The target is the transcriptional regulator HosA: MMAIPTNTTDRDDFQLGAFFPYKVRVFGTAVSAAVSSVYRERYGLSVSEWRTMAILGRNQALSASEIVERSSMDKVNVSRAVQSLRKKELLRRDIDGEDRRKSVLRLTAEGLRIFYDVIPLVRDVEAALTANLSEEEQTLLMTLMEKVQHNAEALVGELGANTQDNEPN

The starting design is a minibinder of 82 residues: SVAEEAQAFADEIQSFFQGLFKEIMKPTGGATNAEIEAGLREFARLAREFARRFPGDKQNLARIRKQFQNLKRSFARRKRAQ

The two are predicted to dock like this:
Amino acid sequence: MMAIPTNTTDRDDFQLGAFFPYKVRVFGTAVSAAVSSVYRERYGLSVSEWRTMAILGRNQALSASEIVERSSMDKVNVSRAVQSLRKKELLRRDIDGEDRRKSVLRLTAEGLRIFYDVIPLVRDVEAALTANLSEEEQTLLMTLMEKVQHNAEALVGELGANTQDNEPN
Amino acid sequence: SVAEEAQAFADEIQSFFQGLFKEIMKPTGGATNAEIEAGLREFARLAREFARRFPGDKQNLARIRKQFQNLKRSFARRKRAQ
Repeated sequence: MMAIPTNTTDRDDFQLGAFFPYKVRVFGTAVSAAVSSVYRERYGLSVSEWRTMAILGRNQALSASEIVERSSMDKVNVSRAVQSLRKKELLRRDIDGEDRRKSVLRLTAEGLRIFYDVIPLVRDVEAALTANLSEEEQTLLMTLMEKVQHNAEALVGELGANTQDNEPN
Repeated sequence: SVAEEAQAFADEIQSFFQGLFKEIMKPTGGATNAEIEAGLREFARLAREFARRFPGDKQNLARIRKQFQNLKRSFARRKRAQ
């Protein structure tokens, strides 16, 4: 019997908690929860609502489809966030100045006030999350994340994915 | 070992940082500004003790200084918002 890896441990000792893609999901959930606690506690905003506000930002007027295009959110989540933000009077619908048939979205004065209030707070949380990392460790972390993300994107492209099922592991 | 003791102390300082940062970030119902100021003084004392006991652990010294600057900046923002 040759020196091929002969153990069956790859199947028999699979542990989800040690599975790298699952660890990435847990990491992302934890980071998102830390950041979102700031705007959730102060303003009752969901992640999707905050992300929508952040994409619109200071002075942008964007259609719902443009918001979807610029975010990692699908069309349903953007629609729900827009509806909720409009109900909260943080977002309003306008007519595009260049194309009157086009409906665009913009932060209200109150939406913009909240946006500027939240920005420095989420940046404080970002800094706190990495406060015990050296500059070298922080740079290395970002570099490694980019390498793995590139590999994942390349694999999806090579496999010729033709569906819109984008559920991460 | 000295390296293990240094890391254990750095971990305690990290825990103190997290607790104090959490209080600074609370919108209401948390520690008073006076209590946070006392916490900042205690953090500074811990940082000085780390530097005295483990002067060769340059990485953790740098991390602890970064933590302190983060606490001070966040507290300054909280005070301006009040």

The site on HosA runs along a helix from Pro120 to Ala128 and into the loop from Ala131 to Ser134, with Arg42 contributed by another helix. Much of it is nonpolar, with the acidic Asp124 as a prominent exception. The binder faces it with Gln14, Phe17, Phe21 and Met25 from helix 1, Pro27 from the following loop, and a polar stretch of helix 3 between Arg63 and Arg77. All structures and binding effects described here come from computation, and none has been measured.

## Candidate 1: glutamine at 25

The edit is glutamine in place of the binder's Met25, which rests against target Leu121 and Asp124 and hydrogen bonds through its backbone to target Arg42. Computed binding goes down, and the starting design remains the running best. The variant has no reliable docked position, but a polar amide is probably a poorer neighbour for leucine than methionine is.

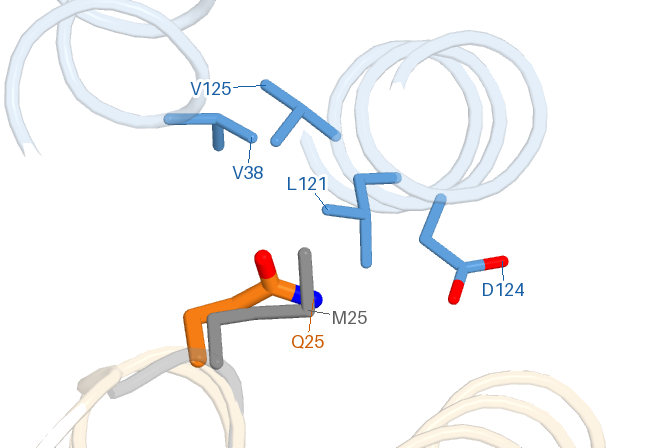
Glutamine (orange) in place of binder Met25 (gray), with target Val38, Leu121, Asp124 and Val125 in blue. Here and below, any dashes link polar atoms that lie close in one sampled model; a bond that most other predictions lack is treated as absent in the text.

## Candidate 2: phenylalanine at 14

Phenylalanine goes in place of the binder's Gln14, a helix 1 residue lying against target Asn132. Computed binding goes up sharply, and this becomes the running best.

The ring covers target Ala131 as well as Asn132. On helix 3, binder Gln67 gains a hydrogen bond to the Ala131 backbone, while binder Lys66 loses its contact with Ala131 and its hydrogen bonds to target Leu133 and Gln138. Burying more of the loop under a nonpolar ring plausibly outweighs those losses.

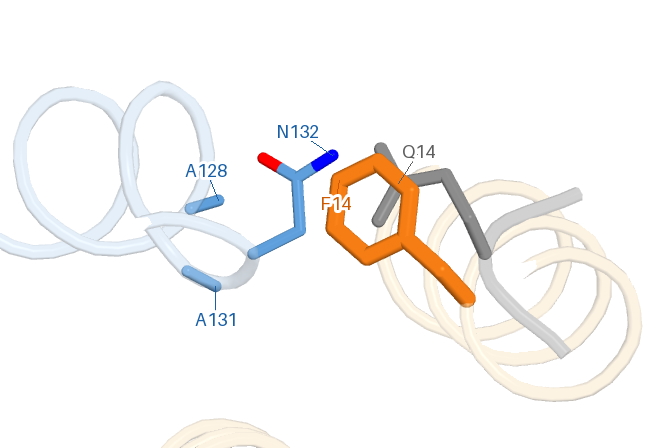
Phenylalanine in place of binder Gln14, with target Ala128, Ala131 and Asn132.

## Candidate 3: phenylalanine at 70

In the running best, the binder's Asn70 on helix 3 only grazes target Ala127, Ala128 and Ala131. Phenylalanine in its place is predicted to be deleterious and is not kept. The ring does settle against target Asp124, Ala127 and Ala128, but binder Arg73 loses a salt bridge to Asp124. A large, rigid group here may disturb the charge pairing next door.

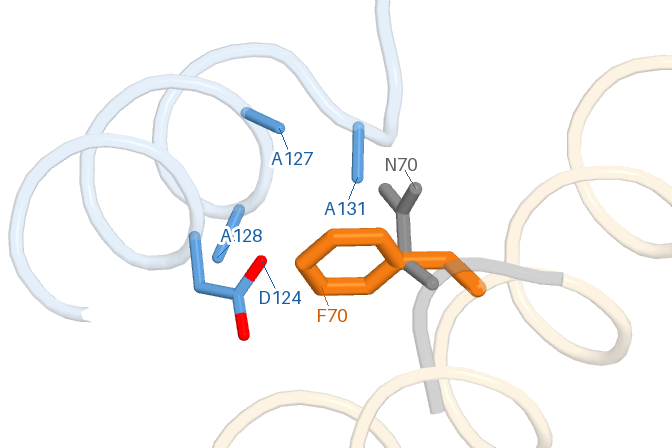
Phenylalanine in place of binder Asn70, with target Asp124, Ala127, Ala128 and Ala131.

## Candidate 4: leucine at 67

This candidate has leucine in place of the binder's Gln67, which reaches from helix 3 to touch target Ala131 and hydrogen bond to its backbone. Computed binding goes down, so glutamine stays.

Leucine still touches Ala131 but cannot make the hydrogen bond. Binder Phe14 also comes away from Ala131, and binder Arg63 from target Leu133, though binder Lys66 gains a salt bridge to target Glu135. A looser fit along the loop may be the cause.

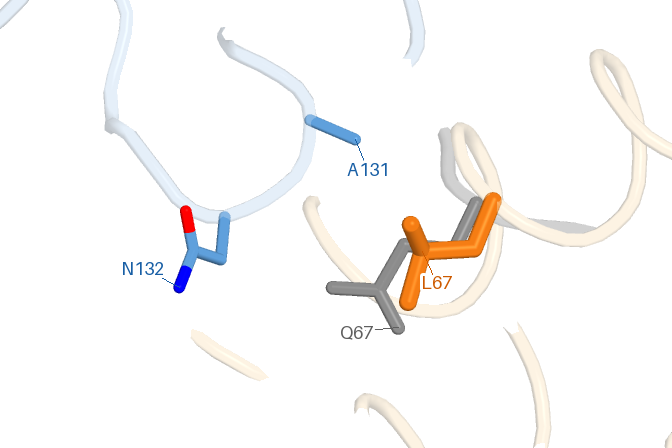
Leucine in place of binder Gln67, with target Ala131 and Asn132.

## Candidate 5: tyrosine at 25

Here tyrosine stands in place of the binder's Met25, over target Leu121 and Asp124. The edit is predicted to be strongly deleterious and is dropped. No convincing arrangement of the complex emerges. The stiff, bulky ring may not fit a space that flexible methionine can adapt to.

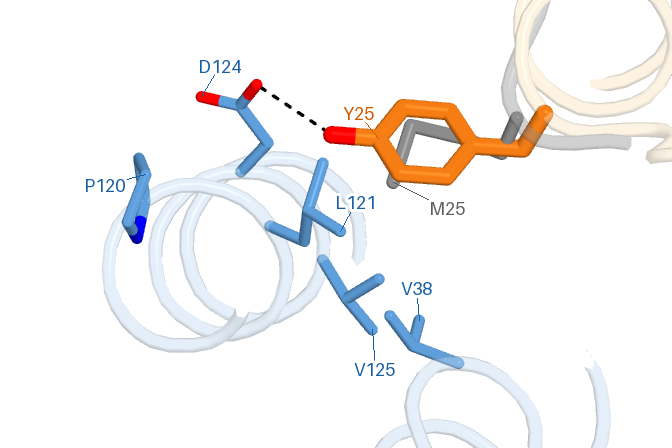
Tyrosine in place of binder Met25, with target Val38, Pro120, Leu121, Asp124 and Val125.

## Candidate 6: valine at 25

Valine in place of the binder's Met25 offers a smaller nonpolar group to the same target residues, Leu121 and Asp124. Computed binding goes down, leaving the running best unchanged. Valine makes no consistent contact with HosA. It is probably too short to reach, and its branching near the backbone is also less suited to a helix.

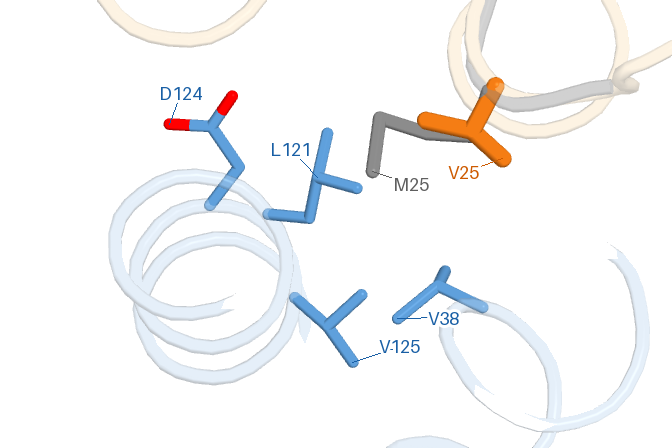
Valine in place of binder Met25, with target Val38, Leu121, Asp124 and Val125.

## Candidate 7: tryptophan at 27

The binder's Pro27 sits in the loop after helix 1 and leans on target Arg42. With tryptophan in its place, computed binding goes down, and proline is retained. The indole lies against target Ser37 and Val125 instead, and the backbone of binder Met25 loses its hydrogen bond to Arg42. Proline's restricted backbone may hold the loop in a shape that supports both Arg42 contacts.

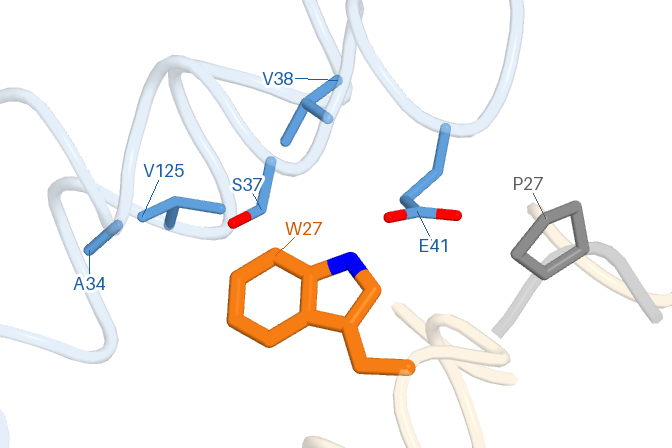
Tryptophan in place of binder Pro27, with the earlier binder superposed on the new pose, and target Ala34, Ser37, Val38, Glu41 and Val125.

## Candidate 8: arginine at 74

The edit puts arginine in place of the binder's Ser74, a helix 3 residue that hydrogen bonds to target Asp124. It is predicted to be deleterious, so serine stays. Arginine lies against Asp124 and forms a salt bridge with it, but also brings its positive charge close to target Arg42. Repulsion, perhaps with crowding, seems to cost more than the new pairing returns.

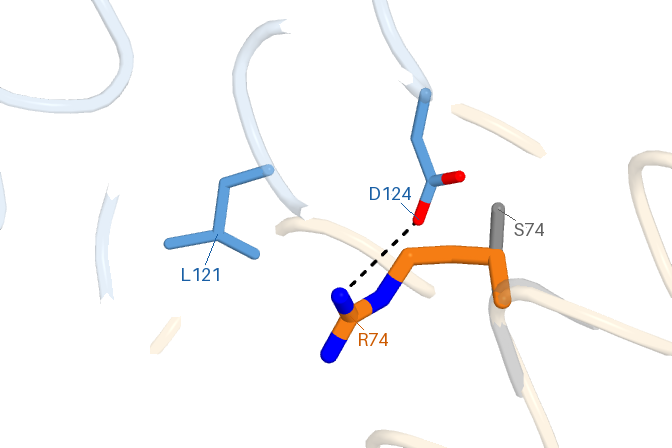
Arginine in place of binder Ser74, with target Leu121 and Asp124.

## Candidate 9: tryptophan at 21

Tryptophan goes in place of the binder's Phe21, which extends from helix 1 onto target Asp124, Val125 and Ala128. Computed binding goes down steeply, and the edit is set aside. The binder can no longer be placed with confidence. One reading is that phenyl already fills the space and the larger indole forces the helices apart.

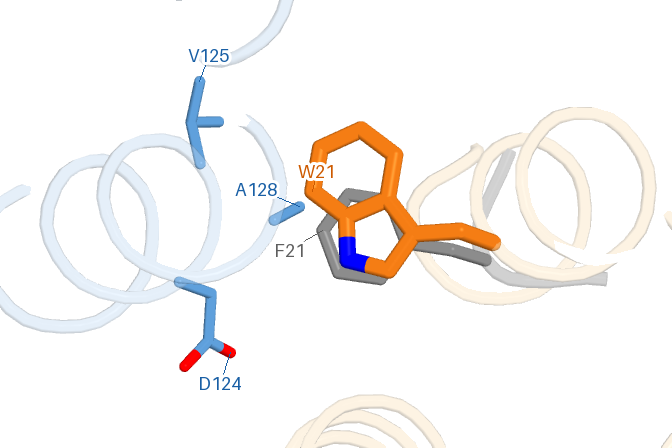
Tryptophan in place of binder Phe21, with target Asp124, Val125 and Ala128.

## Candidate 10: aspartate at 14

The binder's Phe14 covers target Ala131 and Asn132. Aspartate in its place is predicted to be highly deleterious, so phenylalanine is kept. The bound geometry is too uncertain to assign contacts. A short, charged side chain would give up the nonpolar cover and be costly to bury against alanine, which fits the preference for phenylalanine over glutamine here.

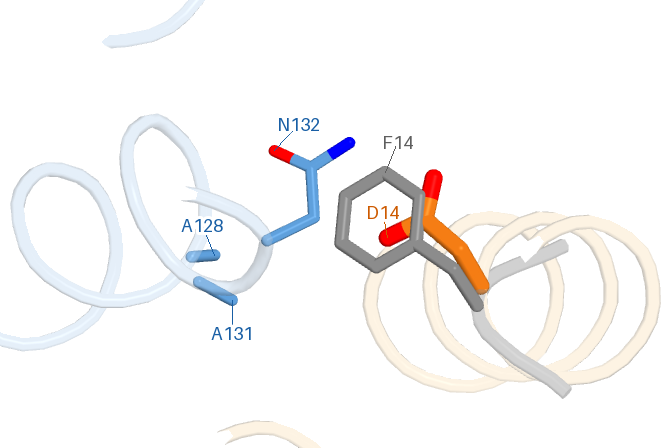
Aspartate in place of binder Phe14, with target Ala128, Ala131 and Asn132.

## Candidate 11: lysine at 74

This candidate carries lysine in place of the binder's Ser74, a hydrogen bond partner of target Asp124. Computed binding goes down by a wide margin, and the running best stands. There is no well-defined complex to inspect, but lysine may share arginine's difficulty as a long, positive side chain near target Arg42.

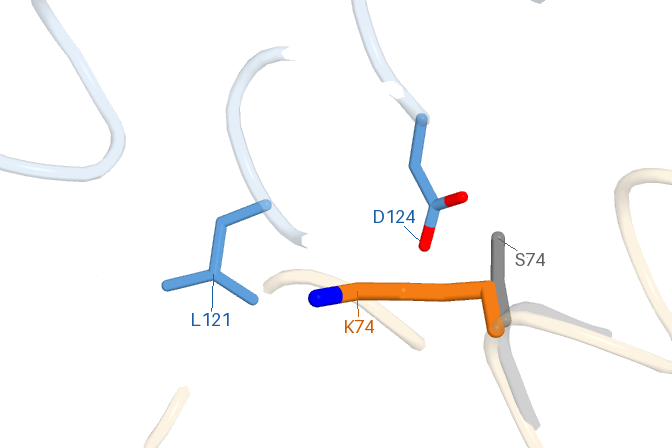
Lysine in place of binder Ser74, with target Leu121 and Asp124.

## Candidate 12: leucine at 70

Leucine goes in place of the binder's Asn70, which makes only glancing contact with target Ala127, Ala128 and Ala131. The edit is predicted to be beneficial and joins Phe14 in the running best.

Leucine meets target Asp124, Ala127 and Ala128, as phenylalanine did, but without costing binder Arg73 its salt bridge. A moderately sized aliphatic group seems to cover the alanines with less disturbance. Binder Phe14 does lose its contact with Ala131, binder Gln67 its hydrogen bond to that residue, and binder Arg63 its contact with target Leu133. The same losses occur in candidate 4, so they cannot alone decide the outcome.

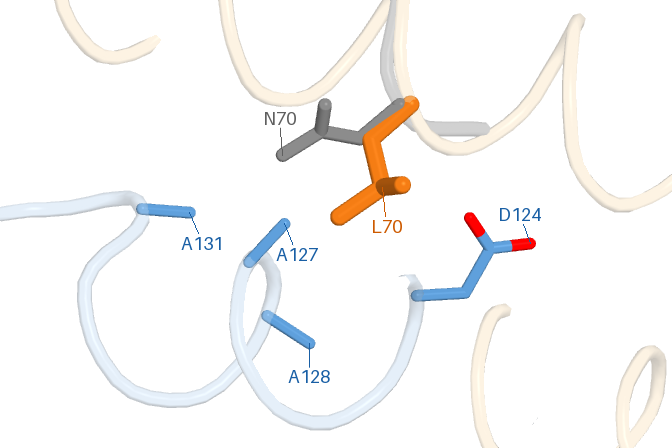
Leucine in place of binder Asn70, with target Asp124, Ala127, Ala128 and Ala131.

## Candidate 13: tyrosine at 74

The hydroxyl of the binder's Ser74 bonds to target Asp124, and tyrosine in its place offers a hydroxyl on a ring. Computed binding goes down heavily, and serine is retained. The binder finds no dependable position on HosA. Since tyrosine is uncharged, repulsion cannot explain every result here, and bulk is the likelier problem it shares with arginine and lysine.

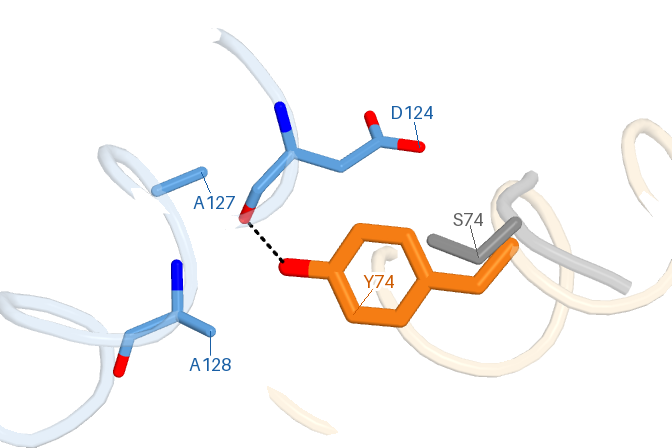
Tyrosine in place of binder Ser74, with target Asp124, Ala127 and Ala128.

## Candidate 14: tryptophan at 63

On helix 3, the binder's Arg63 touches target Asn132, hydrogen bonds to its backbone and forms a salt bridge with target Glu137. Tryptophan in its place is predicted to be roughly neutral and is not carried forward.

The indole spreads over target Asn132, Leu133 and Ser134, while binder Phe14 regains its contact with target Ala131 and binder Gln67 its hydrogen bond there. These gains appear to balance the loss of arginine's polar interactions.

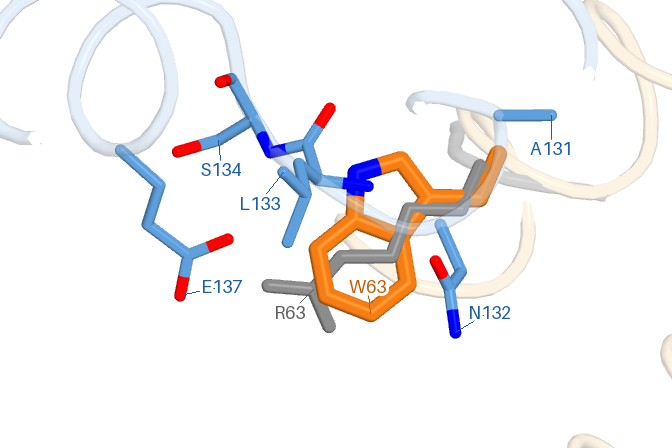
Tryptophan in place of binder Arg63, with target Ala131, Asn132, Leu133, Ser134 and Glu137.

## Candidate 15: asparagine at 63

The edit is asparagine in place of the binder's Arg63, the partner of target Asn132 and Glu137. Computed binding goes up substantially, making this the running best.

Asparagine gives up the salt bridge but still touches Asn132 and hydrogen bonds to its backbone. Binder Phe14 and Gln67 recover their interactions with target Ala131, and binder Gln59 now reaches target Ser134. The shorter side chain probably lets helix 3 seat better against the loop while keeping the hydrogen bond that tryptophan forfeits.

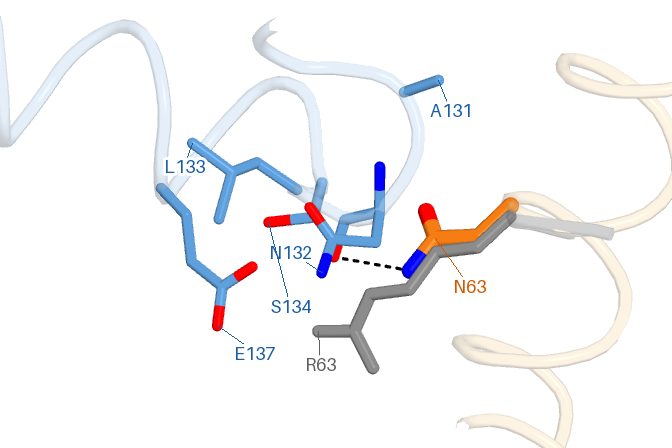
Asparagine in place of binder Arg63, with target Ala131, Asn132, Leu133, Ser134 and Glu137.

## Candidate 16: leucine at 21

Leucine goes in place of the binder's Phe21, whose ring spans target Asp124, Val125 and Ala128. This is predicted to be deleterious, and phenylalanine stays. Leucine merely brushes Ala128, and although binder Met25 picks up a contact with Val125, the space is probably underfilled. Taken with the tryptophan result, this suggests a narrow tolerance for size.

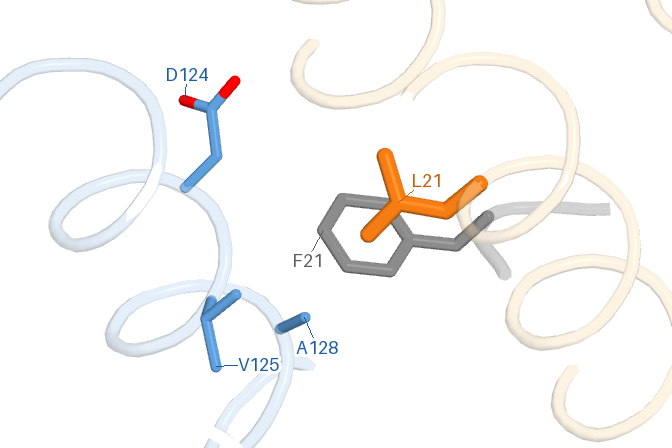
Leucine in place of binder Phe21, with target Asp124, Val125 and Ala128.

## The overall best and what HosA favors

Candidate 15 is the overall best, with computed binding far above that of the start and a confidently predicted interface. It has phenylalanine in place of Gln14, asparagine in place of Arg63 and leucine in place of Asn70.

Its sequence is: SVAEEAQAFADEIFSFFQGLFKEIMKPTGGATNAEIEAGLREFARLAREFARRFPGDKQNLANIRKQFQLLKRSFARRKRAQ

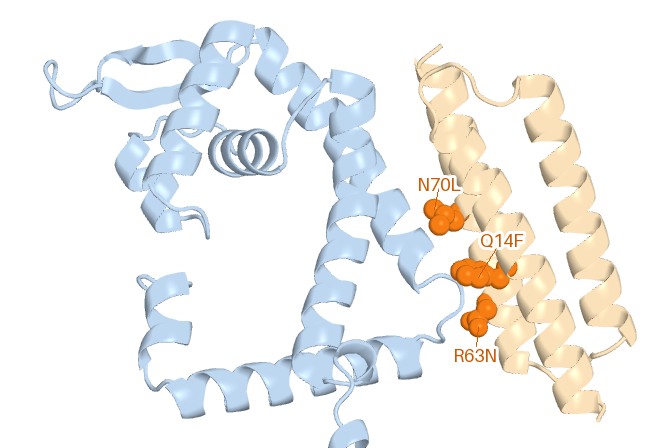
The whole final complex, with HosA in pale blue, the binder in pale orange and the side chains that differ from the start as orange spheres.

The predictions favor a nonpolar stripe along the binder's helix 1. Phe14 and Phe17 together cover target Ala128, Ala131 and Asn132, although position 17 is never varied. Binder position 21 suits a phenyl ring over target Val125 and Ala128, and position 25 a long, flexible, nonpolar methionine against target Leu121. Just beyond, binder Pro27 rests on target Arg42.

On helix 3, they favor leucine at 70 over target Ala127 and Ala128, and amides at 63 and 67 that hydrogen bond to the backbone of the target loop. A salt bridge to target Glu137 appears dispensable. Target Asp124 is best met by a small serine at 74, with binder Arg73 and Arg77 supplying the positive charge.

The predictions disfavor larger rings at binder positions 21, 25, 27 and 70, shorter side chains at 21 and 25, polar or acidic ones at 14, glutamine at 25, leucine at 67, and long or bulky residues at 74. Added nonpolar contact appears to help computed binding most where the side chain fits the space and leaves the polar interactions around target Asp124 and Arg42 intact.